# Fitting a minibinder to the helices of FliJ

The binder covered a helical surface of the flagellar protein FliJ, where a patch of leucine and methionine lay among arginines, glutamates and neutral polar side chains. Every effect on binding described here, like every structure, was predicted by computation rather than measured.

The target sequence: MKPFSMEPVLRYRKQLADEARQKLFASKKKEGEIQGNLFQMEKRLARLYADLAHEKAEGTTVDRLLLFENRILTLQEALRELHTELEEQQKIVIRRRRRLLQAGQDKKALEKLKEKQNLAYKQFRDKKEAAMLDEVAVLRHGRQSNT

The starting design, a 90-residue minibinder: MTWKEEIARRVKDPEDRRFLLELAERYRRRRKDRKLSASDIALLSMFDGPAGDALLDLISRIMRRNGGRMSREDADRLVDAIEEYARTGR

The binder's third helix lay against Asn37, Glu81, Leu82 and Glu85 of FliJ. The following loop met the target's Arg44 and Arg47, and the fourth helix ran along its Asn70, Arg71, Thr74 and Leu75. Each mutant was made from, and compared with, the best design so far, called the working design.

## 1. Leu43 to Gln and Ser45 to Leu

With Leu43 to Gln and Ser45 to Leu, both in the third helix, computed binding went up. Position 45 kept its backbone hydrogen bond to target Arg44, while the new leucine packed against target Met41 and Leu75. Position 43 only grazed target Asn37, before and after. Covering the hydrophobic patch was the likelier benefit, although the mutations were not separated. Both were carried forward.

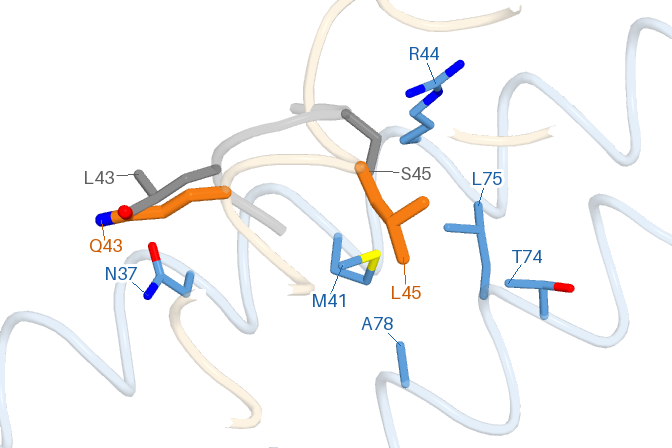
Ser45 to Leu and Leu43 to Gln, with old side chains gray, new ones orange, and target residues including Asn37, Met41, Arg44 and Leu75 blue. In every panel, a dashed line is a polar contact in that particular model; a bond that most other predictions lack is treated as absent in the text.

## 2. Ala42 to Val and Asp57 to Tyr

Ala42 to Val in the third helix, with Asp57 to Tyr in the fourth, sent computed binding sharply down. Valine kept alanine's contact with target Leu82 and added Ala78. Tyrosine merely brushed target Arg71, with which aspartate had formed a salt bridge. The lost charge pair, crowding at position 42, or both could have been responsible.

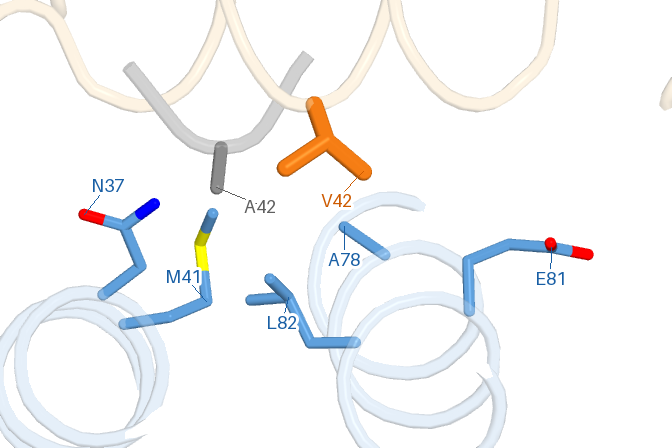
Ala42 to Val, beside target Met41, Ala78 and Leu82.

## 3. Asp57 to Phe and Arg64 to Lys

When the fourth helix received Asp57 to Phe and Arg64 to Lys, computed binding went far down, and the binder could not be placed reliably. In the working design, Asp57 paired with target Arg71, while Arg64 touched target Leu73, hydrogen-bonded to Thr74 and paired with Glu77. Lysine preserves charge and phenylalanine does not, so position 57 was the stronger suspect.

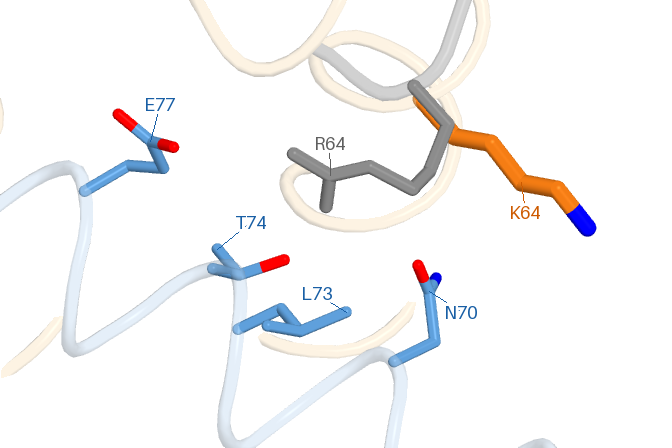
Arg64 to Lys, near target Leu73, Thr74 and Glu77.

## 4. Ser60 to Gln

Ser60 to Gln, alone in the fourth helix, brought computed binding up. Serine had hydrogen-bonded to target Thr74 and the backbone of Asn70; the longer glutamine rested against both residues instead. Elsewhere, binder Arg30 gained a salt bridge to target Glu33, and binder Arg64 lost its hydrogen bond to Thr74. These exchanges did not clearly explain the gain. The mutant became the working design.

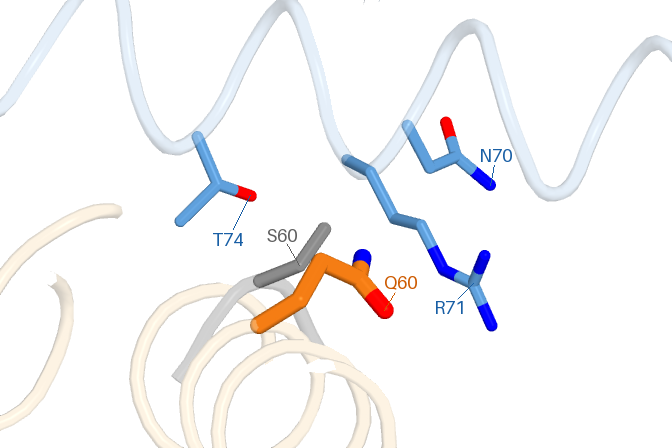
Ser60 to Gln, with target Asn70, Arg71 and Thr74.

## 5. Trp3 to Leu and Asp48 to Glu

Combining Trp3 to Leu in the first helix with Asp48 to Glu in the interface loop drove computed binding steeply down. Aspartate had formed salt bridges with target Arg44 and Arg47; glutamate kept the Arg47 bridge but only lay against Arg44. Position 3 had no lasting target contact in either form, though losing a bulky tryptophan may have disturbed the binder's own packing.

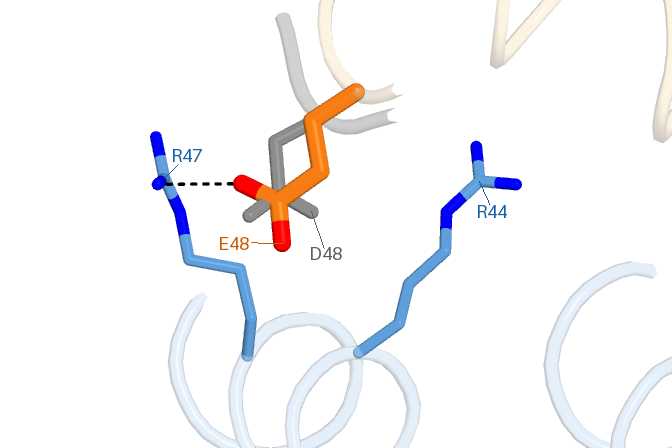
Asp48 to Glu, beside target Arg44 and Arg47.

## 6. Ser37 to Pro and Gly68 to Ala

After the loop mutations Ser37 to Pro and Gly68 to Ala, computed binding went down heavily, leaving no trustworthy model of the complex. Binder Ser37 had only skimmed target Glu85, and Gly68 had no stable target contact. Both mutations restrict the backbone, so altered loop geometry was a plausible cause.

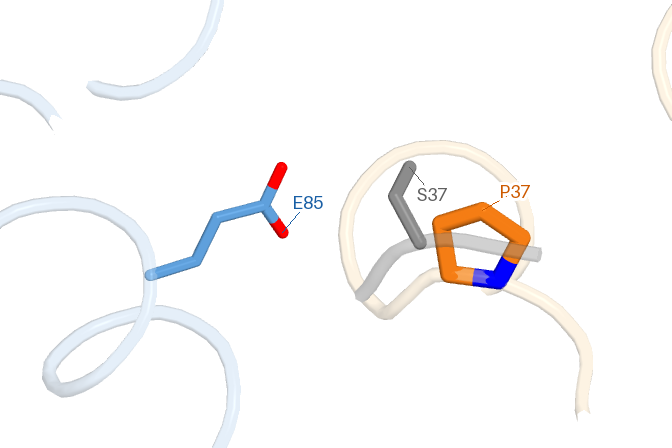
Ser37 to Pro, near target Glu85.

## 7. Arg10 to Leu and Ala42 to Met

Arg10 to Leu in the first helix came with Ala42 to Met, and computed binding went a long way down. Leucine removed a positive charge near target Arg71, seemingly a helpful change. Methionine kept alanine's contacts with target Met41 and Leu82 and reached Ala78, but binder Ala38 lost target Leu82 and Glu85, and binder Leu45 lost target Leu75. The larger side chain may have propped the third helix away from FliJ.

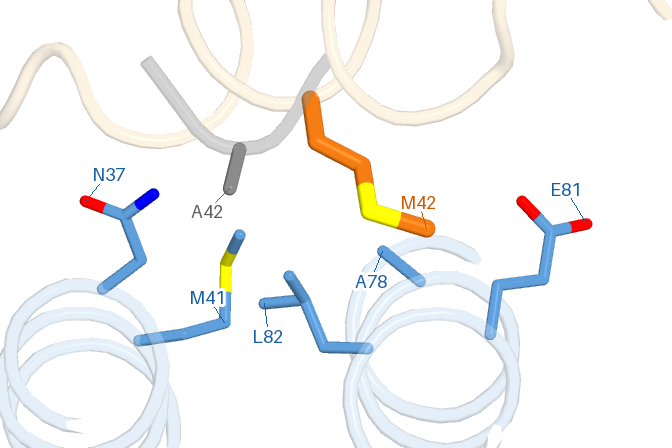
Ala42 to Met, among target Met41, Ala78 and Leu82.

## 8. Arg10 to Phe and Gln43 to Asn

For Arg10 to Phe with Gln43 to Asn, computed binding went down markedly, and the binder's position became uncertain. Gln43 had by now formed a hydrogen bond to target Asn37, which the shorter asparagine might not reach. Alternatively, Arg10 may have supported the binder's fold despite sitting near target Arg71.

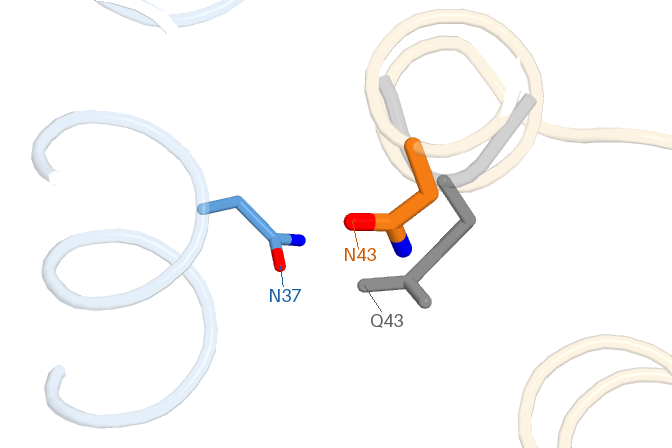
Gln43 to Asn, beside target Asn37.

## 9. Ser37 to Thr

Ser37 to Thr by itself took computed binding far down. No dependable placement emerged, and serine's faint contact with target Glu85 could not explain the loss. This serine immediately preceded the third helix and may have shaped its start in a way that neither branched threonine nor proline could reproduce.

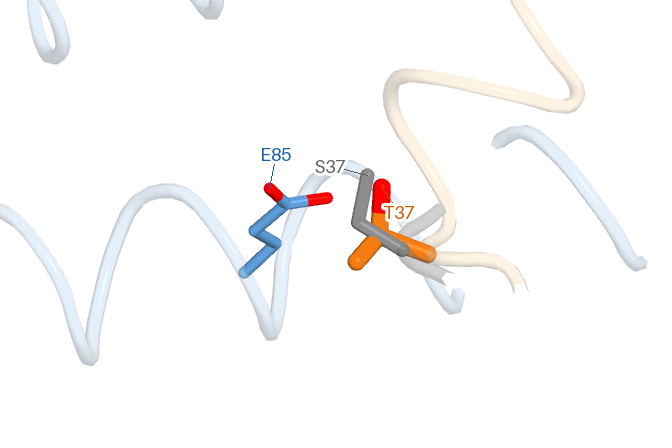
Ser37 to Thr, with target Glu85.

## 10. Phe47 to Ala and Asp48 to Glu

The interface loop took Phe47 to Ala and Asp48 to Glu, and computed binding went up. Position 47 retained its backbone hydrogen bond to target Arg44. Glutamate lay along target Arg44 and Arg47, again keeping the salt bridge only to Arg47. Glutamate was evidently acceptable in this setting, which cast suspicion on Trp3 to Leu in mutant 5. The contacts did not reveal which loop mutation helped, and both entered the working design.

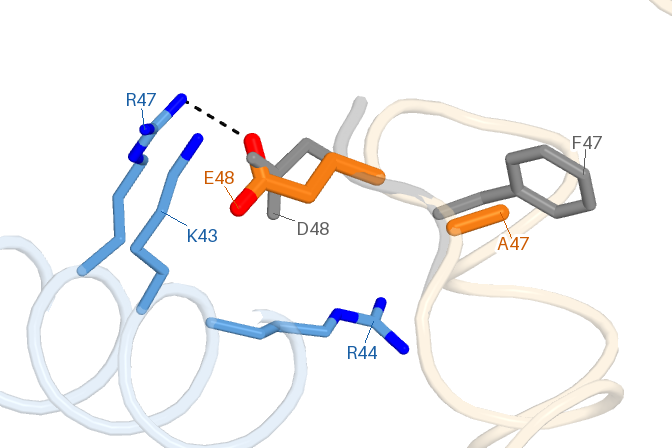
Phe47 to Ala and Asp48 to Glu, near target Lys43, Arg44 and Arg47.

## 11. Ala47 to Gly and Asp57 to Glu

Ala47 to Gly with Asp57 to Glu pushed computed binding sharply down, and the complex could not be modelled with confidence. Glycine may have loosened the loop whose backbone held target Arg44. Glutamate preserved the charge at position 57, but its extra length may have spoiled the pairing with target Arg71.

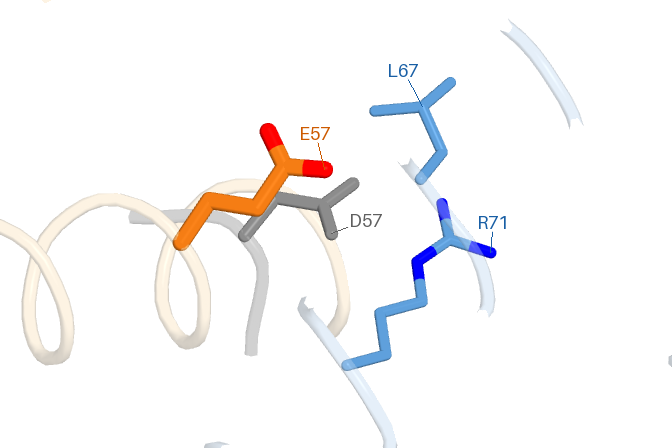
Asp57 to Glu, beside target Leu67 and Arg71.

## 12. Ala42 to Glu and Gln60 to Tyr

On changing Ala42 to Glu and Gln60 to Tyr, computed binding went down severely, with no convincing bound arrangement. Alanine had nestled against target Met41 and Leu82, probably a poor place for a larger, charged group. Tyrosine might also have fitted badly where glutamine met target Asn70 and Thr74.

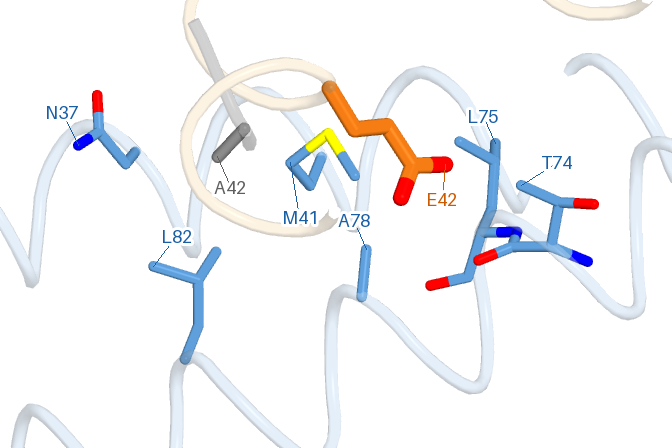
Ala42 to Glu, overlaid on the earlier design's pose, with target Met41, Leu75, Ala78 and Leu82.

## 13. Ala42 to Phe and Gln60 to Glu

Ala42 to Phe and Gln60 to Glu together sent computed binding far down. Glutamate kept glutamine's contacts with target Asn70 and Thr74, whereas phenylalanine met target Ala78 and Glu81 in place of Met41 and Leu82. Binder Ala38 lost target Leu82, and binder Ser39 lost its hydrogen bond to target Glu85. This again suggested that bulk at position 42 displaced the helix.

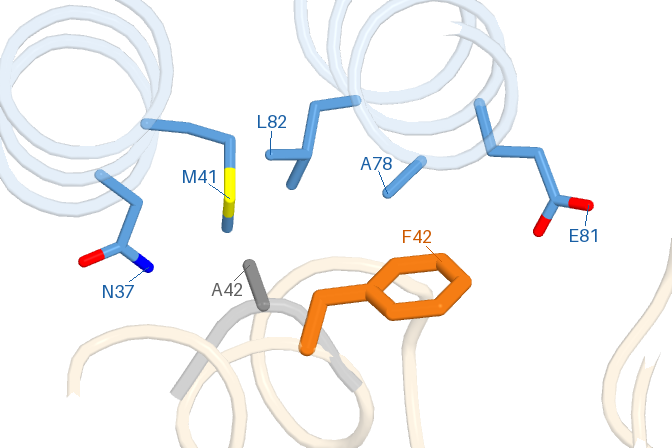
Ala42 to Phe, among target Met41, Ala78, Glu81 and Leu82.

## 14. Glu15 to Ala and Met63 to Lys

Glu15 to Ala in the second helix and Met63 to Lys in the fourth left computed binding about level. Position 15 made no persistent target contact, and position 63 traded a glancing touch on target Thr74 for equally faint ones on Glu77 and Glu81. Both sites appeared peripheral, and neither mutation was kept.

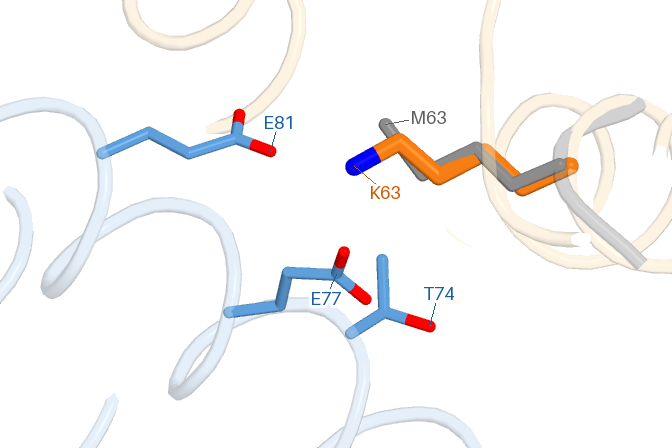
Met63 to Lys, near target Thr74, Glu77 and Glu81.

## 15. Gln60 to Ser

Reverting Gln60 to Ser scarcely moved computed binding. Serine gave up the contact with target Asn70 but hydrogen-bonded to Thr74, and binder Arg64 regained its bonds to target Thr74 and Glu77. With the revised loop present, the two arrangements seemed comparable, so glutamine's earlier advantage may have depended on context. The working design kept Gln60.

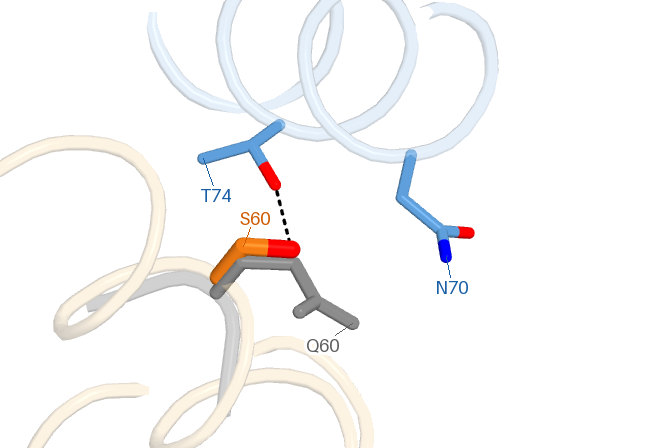
Gln60 to Ser, with target Asn70 and Thr74.

## 16. Leu45 to Met

With Leu45 to Met, computed binding was essentially unchanged. Methionine preserved leucine's contacts with target Met41, Leu75 and Arg44 and added Thr74 and Ala78, while binder Leu56 lost contact with Arg44. Either hydrophobic side chain apparently covered the patch adequately, and leucine stayed.

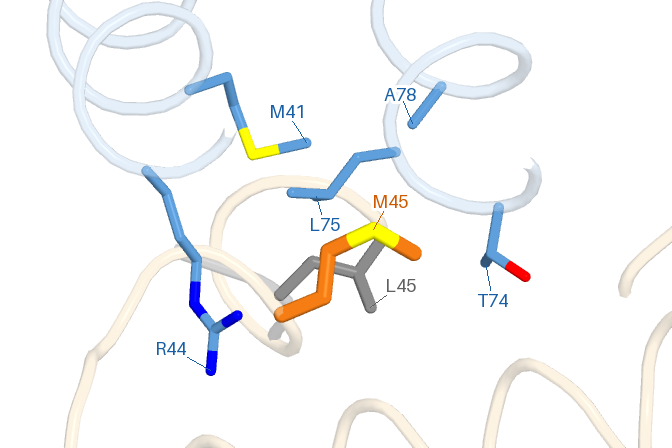
Leu45 to Met, among target Met41, Arg44, Thr74, Leu75 and Ala78.

## The final design and what FliJ wants

The best design was mutant 10, whose computed binding was far above that of the start. It carried Leu43 to Gln, Ser45 to Leu, Phe47 to Ala, Asp48 to Glu and Ser60 to Gln, and its interface was predicted with confidence.

The final sequence: MTWKEEIARRVKDPEDRRFLLELAERYRRRRKDRKLSASDIAQLLMAEGPAGDALLDLIQRIMRRNGGRMSREDADRLVDAIEEYARTGR

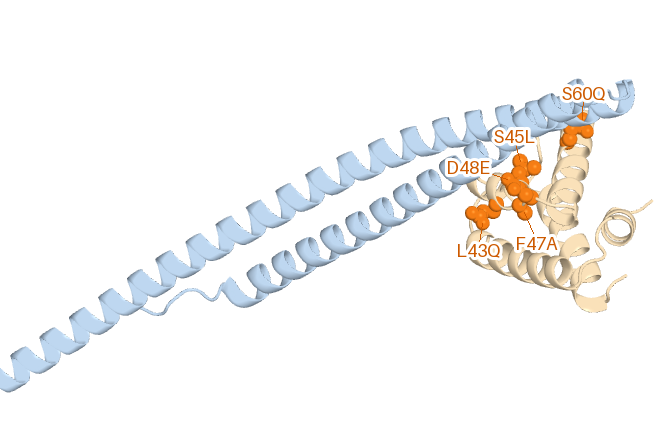
The final complex, with the target pale blue, the binder pale orange, and side chains that differ from the start as orange spheres.

The predictions favored a third helix lying close against FliJ, with small alanines at binder positions 38 and 42 beside target Leu82, and leucine or methionine at 45 over target Met41 and Leu75. Binder Leu56 also covered Leu75, while the polar Ser39 and Gln43 hydrogen-bonded to target Glu85 and Asn37. Acidic side chains answered the target's arginines: Glu48 for Arg47, Asp53 for Arg44 and Asp57 for Arg71. Alanine sufficed at binder position 47, and glutamine or serine served at 60.

The predictions disfavored threonine at binder position 37, the only loss traced to a single mutation. They also went against every mutant that enlarged Ala42 or replaced Asp57, Arg10 or Trp3, and against those that put proline at 37, glycine at 47 or alanine at 68. Each of those mutations had a partner, so individual blame remained uncertain, but the pattern favored preserving the close helical fit, the aspartate facing target Arg71, and the residues likely to hold the binder in shape.